User: Which surface does this antibody Fv cover on its target, the HTH HARE-type domain of the probable DNA-directed RNA polymerase subunit delta from Bacillus cereus?

Target: CSMIEVVHSVLGDKKQATTFNELVQEIAQVLGLSQEQVNAKIAQFYTDLNIDGRFINLGENRWGLRSW

Starting design: VH: EVQLLESGGGLVQPGGSLRLSCAASGFTISDDIMSWVRQAPGKGLEWVSSIFVFYDVSYYADSVKGRFTISRDNSKNTLYLQMNSLRAEDTAVYYCARLMGGPSGDGDNDGVWGQGTTVTVSS VL: QAVLTQPASLSASPGASASLTCTLRSGISVGDYTIYWYQQKPGSPPQYLLRYKSDSSKQQGSGVPSRFSGSKDASANAGILLISGLQSEDEADYYCMIILDISYVFGGGTKLTVL

Predicted complex (target, then binder):
């Protein structure tokens, strides 16, 4: 399960705008990632989130699903 | 309008130090990944360092690890590159950049580059 | 082996098309990466053109003409920048870039000559 798919699931469950920091924490918890592993992947993940049409930045780095 | 303006370049002897600055306007760097990229005379682009400002996580090219430190001052919306133990091969134009673009939804999510500041390391 | 390989130069006629390639080394697949493209004219900083991961995940830079487009050739393991309807102002150096784990990696650049 990829980081971007975990975020899709998390936002679907929460049904509210969620900060990038909270999303990263949820991903780390779901995938069992250490902080070092998170740091190695976070730039790529941020890039993927920005280009994926399912997600929208709602300001102040809070994210939601565009389908809402 | 999104702009990046570098400063702090100059002539320095090998082993010396310089600190580069990059003042950002039109967006808040605390929400972005910011980078330094250099270009030696007549050569291509070489990534130097990036910082994911929100997380304070920094990344460095192998060629500069241990000698260069990327940092920022969020209150001044400014990015820095501290360069120590400079070598002749560090001679380049140094660009500040938002390489990947910013978050969508504010009408400007392009990558953006500054005009560059020149560092010359020479005896 | 370099992570990204671009031909050093390419020539094409005004009005024709140029296809600039950015080939990833063996062991990494072009399908997994967003390919970023930048244009640089002599004496100027680079300028962002576009990024391409797939037809559903791409973004054109503001003010970049629609004759610039991105694609991929999976059989060649390469990203492609297509410039159609070439104009003299398209003469420039073109760089591709990917994010490989924690590293931001540029290709060596292609000098495009329009003649």
């Amino acid at each position: 399960c990829s980081m971007i798919e975990v975020v899709h699931s998390v936002l679907g469950d929460k049904k509210q705008a969620t900060t990038f920091n909270e999303l990263v924490q949820e991903i780390a918890q779901v995938l069992g990632l250490s902080q070092e592993q998170v740091n190695a992947k976070i730039a790529q993940f941020y890039t993927d989130l920005n280009i994926d049409g399912r997600f929208i930045n709602l300001g102040e780095n809070r994210w939601g699903l565009r389908s809402w | 309008e999104v702009q990046l303006l570098e400063s702090g370049g100059g002539l320095v002897q090998p082993g010396g130090s310089l600190r580069l600055s990059c003042a950002a306007s039109g967006f808040t760097i605390s929400d972005d990944i910011m980078s330094w990229v250099r270009q030696a005379p007549g050569k291509g682009l070489e990534w130097v360092s990036s910082i994911f400002v929100f997380y304070d996580v920094s990344y460095y090219a192998d060629s500069v690890k241990g000698r260069f430190t990327i940092s920022r001052d969020n209150s001044k919306n400014t990015l820095y590159l501290q360069m120590n133990s400079l070598r002749a091969e560090d001679t380049a134009v140094y660009y500040c950049a938002r390489l990947m673009g910013g978050p969508s939804g504010d009408g400007d999510n392009d990558g953006v580059w500054g005009q560059g500041t020149t560092v010359t390391v020479s005896s | 082996q370099a992570v990204l390989t671009q031909p050093a130069s390419l020539s094409a006629s005004p009005g024709a098309s140029a296809s600039l390639t950015c080939t990833l080394r063996s062991g990494i697949s072009v399908g997994d990466y967003t390919i970023y493209w930048y244009q640089q004219k002599p004496g100027s900083p680079p300028q962002y053109l576009l990024r391409y991961k797939s037809d559903s995940s791409k973004q054109q830079g503001s003010g970049v003409p629609s004759r610039f487009s991105g694609s991929k050739d999976a059989s060649a393991n390469a990203g492609i920048l297509l410039i159609s309807g070439l104009q003299s102002e398209d003469e420039a150096d073109y760089y591709c870039m990917i994010i490989l784990d924690i590293s931001y990696v540029f290709g060596g650049g292609t000098k495009l000559t329009v003649l």

Advisor: It covers a mostly helical face. VH lies over target F20, N21, I42, A43 and Y46, while VL meets target T47, D48 and I51. Numbering runs sequentially along each chain. All structures and binding effects here are computed, not measured.

User: What does V to L at position 57 of VH do?

Advisor: Affinity is expected to stay about the same, so the baseline remains the starting design. Both side chains rest against target N39 from CDR-H2, and the extra carbon seems to add little.

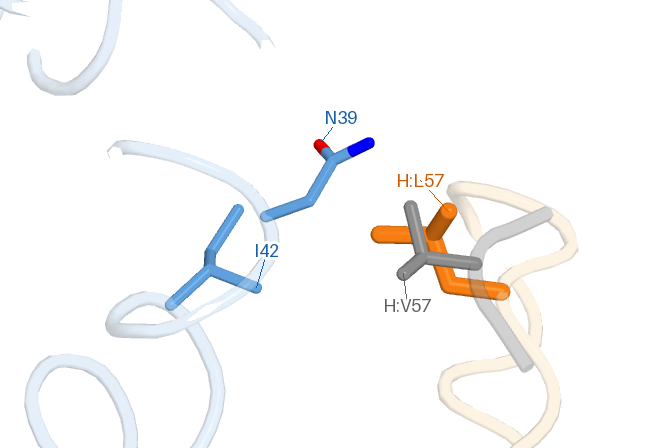
VH V to L at position 57, with the old side chain gray, the new one orange, and target N39 and I42 blue. These views use one predicted model apiece and draw its polar contacts as dashes; a bond that most other predictions lack is treated as absent in the text.

User: And F to I at position 52, Y to A at position 55 and P to S at position 103, all in VH?

Advisor: This design is expected to reduce affinity and is dropped. In the baseline, VH F52 and Y55 both cover target F20 and I42, and VH P103 touches target N57. The new complex cannot be placed reliably, so blaming the missing rings is an inference.

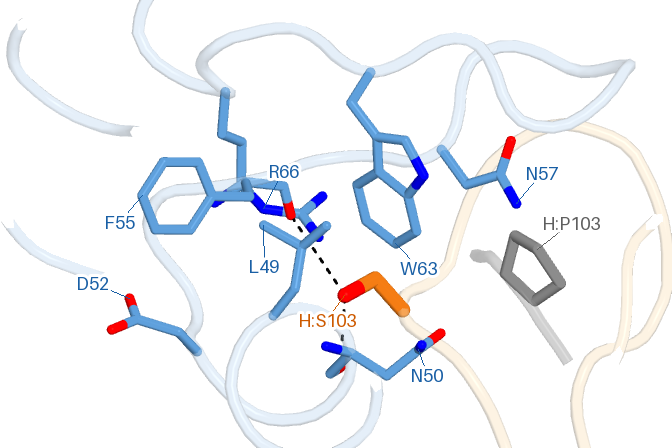
VH P to S at position 103 near target N50, N57 and W63, with the old binder overlaid on the new pose.

User: What about only Y to G at position 55 of VH?

Advisor: That is also expected to reduce affinity. Glycine removes the ring lying on target F20 and I42, along with the side-chain hydrogen bonds to target N21. No dependable pose emerges, but this single mutation suggests the side chain matters.

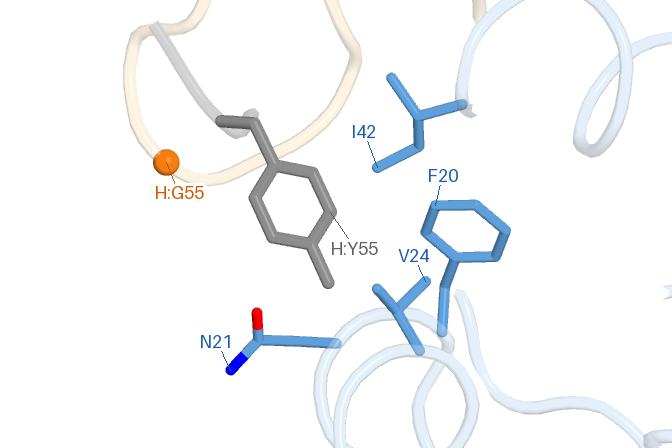
VH Y to G at position 55, with target F20, N21, V24 and I42.

User: How about P to Q at position 103 of VH with R to H at position 51 of VL?

Advisor: Little change in affinity is expected. VH Q103 trades packing on target N57 for hydrogen bonds to target R66 and nearby backbone, while VL H51 still touches target I51. The pose shifts and VH F52 leaves target F20 and I42, perhaps cancelling the gain.

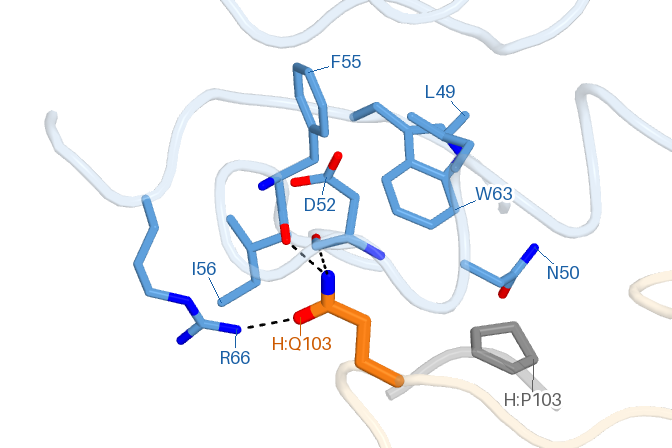
VH P to Q at position 103 near target N50, D52, F55 and R66, with the old binder overlaid on the new pose.

User: Suppose VH takes D to S at position 32 and P to S at position 103, and VL takes L to R at position 100?

Advisor: Predicted affinity holds level, and the baseline stays. VH S103 keeps the contact with target N57 and adds a backbone hydrogen bond to target N50. The other two positions hardly reach the target before or after, which may be why so little changes.

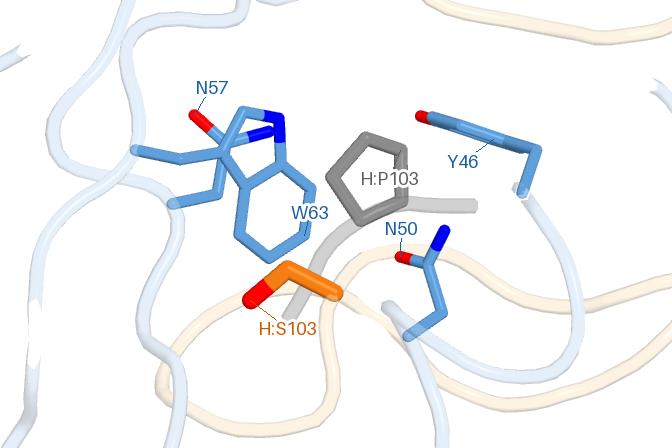
VH P to S at position 103, with target Y46, N50, N57 and W63.

User: What follows from M to A at position 100 and S to N at position 104 in VH, plus Y to I at position 104 in VL?

Advisor: Together they are expected to enhance affinity, and this design becomes the baseline. In CDR-H3, VH S104 only grazes target N50 and N57, whereas N104 forms backbone-to-backbone hydrogen bonds with both. VH A100 still touches target T47, and VL I104 gives up a faint contact with target A43. A better-seated loop is plausible, but no mutation is isolated.

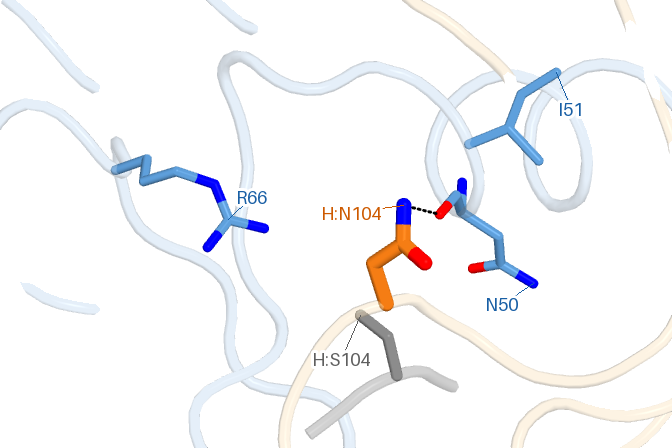
VH S to N at position 104, with target N50, I51 and R66.

User: And F to L at position 52 with P to S at position 103, both in VH?

Advisor: Expected affinity is about unchanged, so neither is kept. VH L52 touches target I42 and A43, losing the ring's contacts with target F20 and Y46. VH S103 swaps proline's packing for a hydrogen bond to the target N50 backbone. Leucine may suffice because VH F54 picks up target Y46.

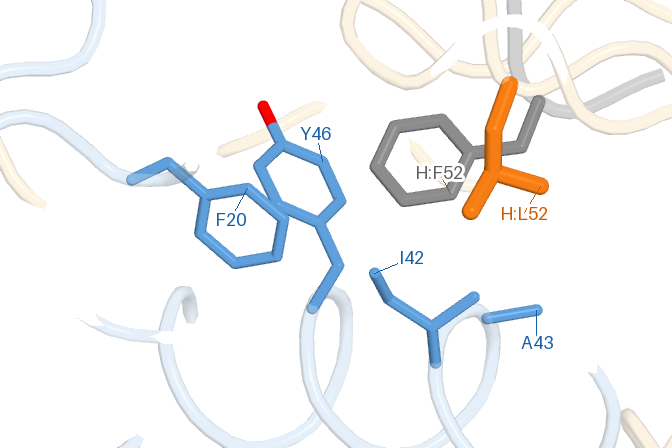
VH F to L at position 52, with target F20, I42, A43 and Y46.

User: What about I to L at position 33 and V to W at position 53 in VH, with S to R at position 57 in VL?

Advisor: The combination is expected to reduce affinity. VL R57 moves from serine's contact with target I51 to salt bridges with target E5 and D52, though near the positive target R54. VH W53 newly reaches target F20, but VH L33 loses target Y46, and VH Y55 loses target V24 and I42. That lost packing may outweigh the gains.

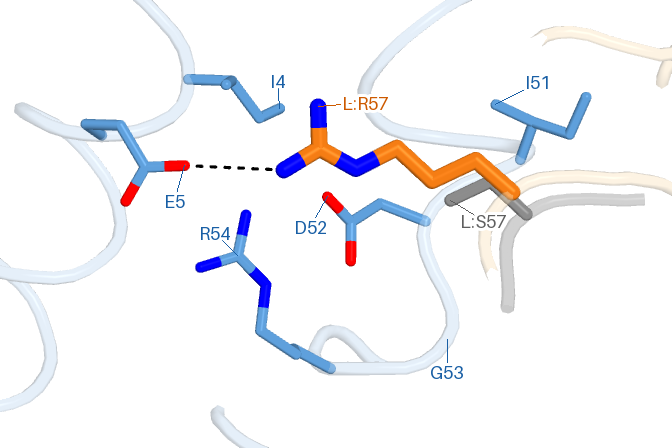
VL S to R at position 57, with target E5, I51, D52 and R54.

User: How do F to S at position 52 and Y to N at position 55 in VH fare with S to L at position 57 in VL?

Advisor: Reduced affinity is expected. VL L57 adds target D52 to its contact with I51, but VH S52 and N55 merely brush the target. Small polar side chains probably cannot cover the hydrophobic patch around target I42 as the rings do.

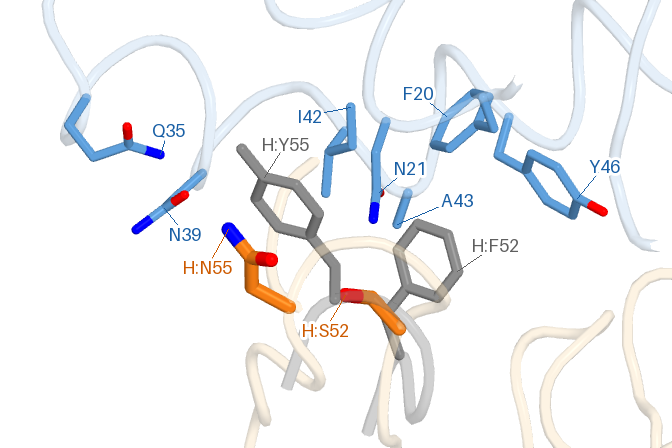
VH Y to N at position 55 and F to S at position 52, with target F20, N21, I42 and Y46.

User: And G to K at position 102 of VH with S to W at position 56 of VL?

Advisor: The pair is expected to leave affinity much as it is. VH K102 lies against target Y46 and N50, where glycine scarcely reaches, while VL W56 loses serine's backbone hydrogen bond with target G53. The effects may offset each other.

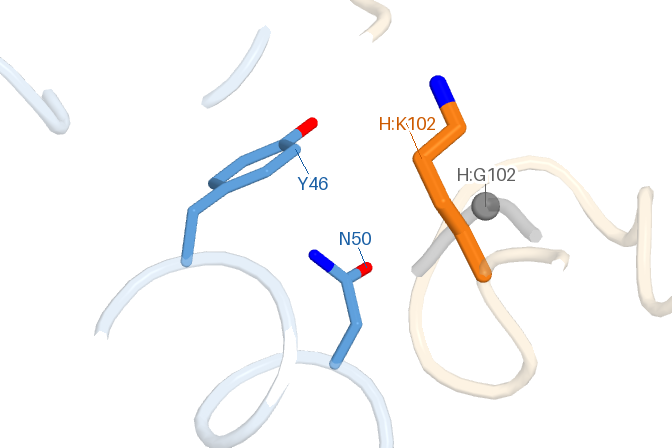
VH G to K at position 102, with target Y46 and N50.

User: What happens with I to S at position 33 and F to M at position 52 in VH?

Advisor: They are expected to reduce affinity sharply. In the baseline, VH I33 and F52 share target Y46 and between them cover target F20, I42 and A43. Changing both may undermine that cluster, though there is no trustworthy pose to show it.

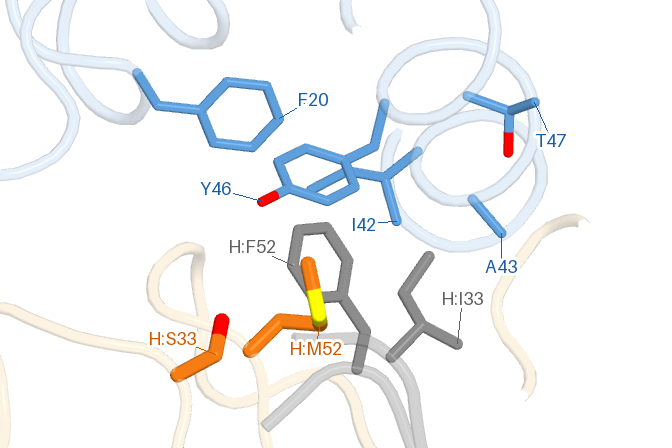
VH F to M at position 52 and I to S at position 33, with target F20, I42, A43 and Y46.

User: What does V to W at position 53 of VH do alone?

Advisor: It is expected to reduce affinity, though with some doubt, and is left out. Valine has no stable contact, while tryptophan reaches target F20, Y46 and N61. However, VH Y55 again comes off target V24 and I42, suggesting that the bulk displaces it.

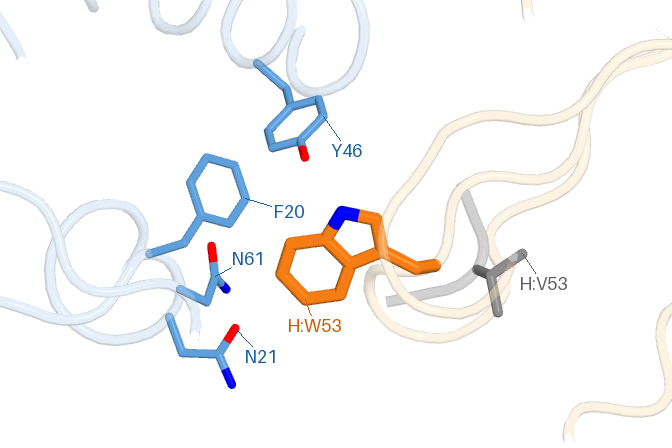
VH V to W at position 53, with target F20, N21, Y46 and N61.

User: And Y to W at position 55 of VH?

Advisor: This mutation is expected to enhance affinity and joins the baseline. Tryptophan keeps tyrosine's contacts with target V24 and I42, adds target F20, N21 and V38, and hydrogen bonds to target N39. The larger ring appears to fill this mostly hydrophobic patch better while offering an NH donor.

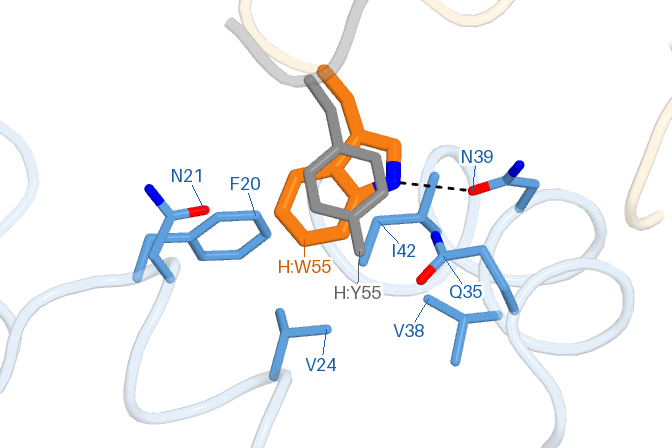
VH Y to W at position 55, with target F20, N21, V24, V38, N39 and I42.

User: How does V to W at position 53 of VH fare on this baseline?

Advisor: Here it is expected to reduce affinity, so valine stays. VH W53 again gains target F20, Y46 and N61, but VH W55 loses target F20, V24 and the hydrogen bond to N39. The two rings seem to compete for neighbouring space.

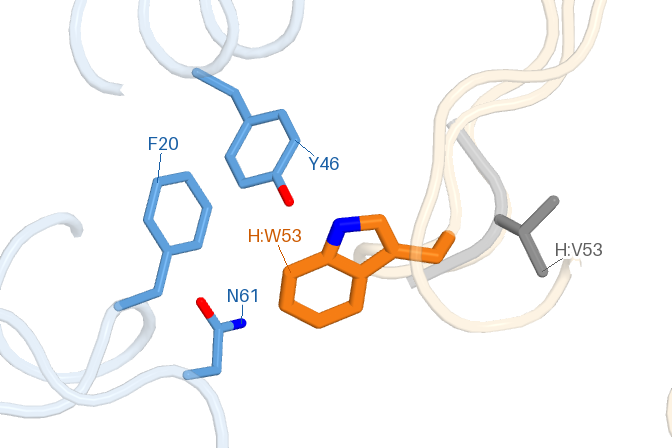
VH V to W at position 53, with target F20, Y46 and N61.

User: What about T to I at position 34 and S to R at position 57, both in VL?

Advisor: Enhanced affinity is expected, and both enter the baseline. VL I34 gives up a hydrogen bond to target D48 and lies against target T47 as well as I51. VL R57 keeps target I51 and adds a salt bridge to target D52, despite nearby R54. Nonpolar packing and charge pairing may both help, but their shares cannot be separated.

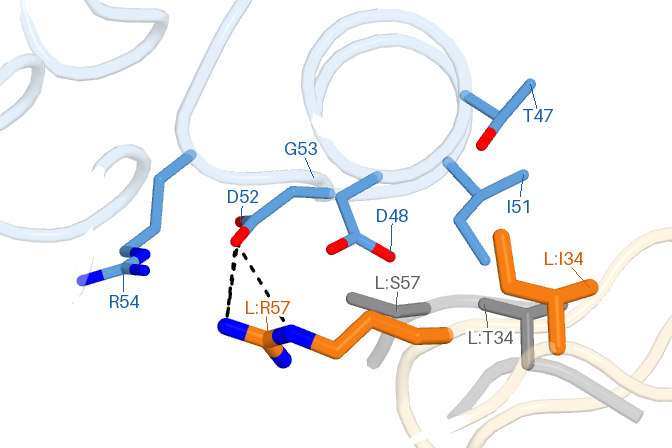
VL S to R at position 57 and T to I at position 34, with target T47, D48, I51, D52 and R54.

User: Which design is best overall, and what does this target want?

Advisor: The best is this latest baseline, with VH W55, A100 and N104 and VL I34, R57 and I104. Its mutations are expected to enhance affinity greatly over the start, with moderate confidence in the modelled interface.

Final design: VH: EVQLLESGGGLVQPGGSLRLSCAASGFTISDDIMSWVRQAPGKGLEWVSSIFVFWDVSYYADSVKGRFTISRDNSKNTLYLQMNSLRAEDTAVYYCARLAGGPNGDGDNDGVWGQGTTVTVSS VL: QAVLTQPASLSASPGASASLTCTLRSGISVGDYIIYWYQQKPGSPPQYLLRYKSDSRKQQGSGVPSRFSGSKDASANAGILLISGLQSEDEADYYCMIILDISIVFGGGTKLTVL

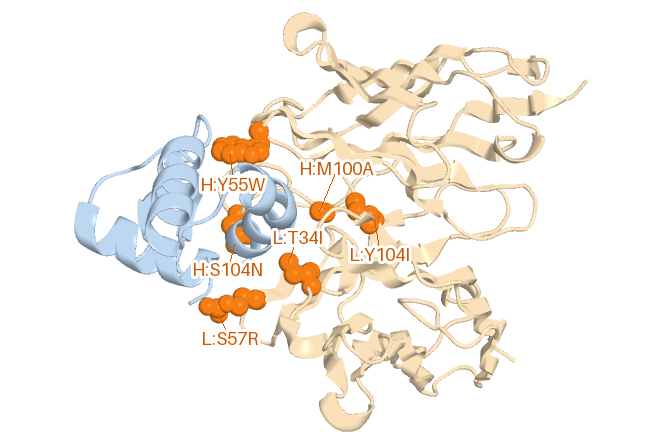
The final complex, with the target pale blue, the binder pale orange and the mutated side chains as orange spheres.

The predictions favor hydrophobic cover over target F20, V24, I42 and Y46, supplied by VH I33, F52, F54 and W55. Tryptophan is the preferred residue tried at VH position 55, and leucine appears tolerable at position 52. In CDR-H3, they favor a loop whose backbone pairs with target N50, as with VH N104.

On VL, they favor nonpolar contact with target T47 and I51, as from VL I34 and I99, with positive VL K53 and R57 facing target D48 and D52.

They disfavor small side chains at VH position 55, designs putting serine at VH position 33 or 52, and tryptophan at VH position 53, whose new contacts seem to cost position 55 its fit.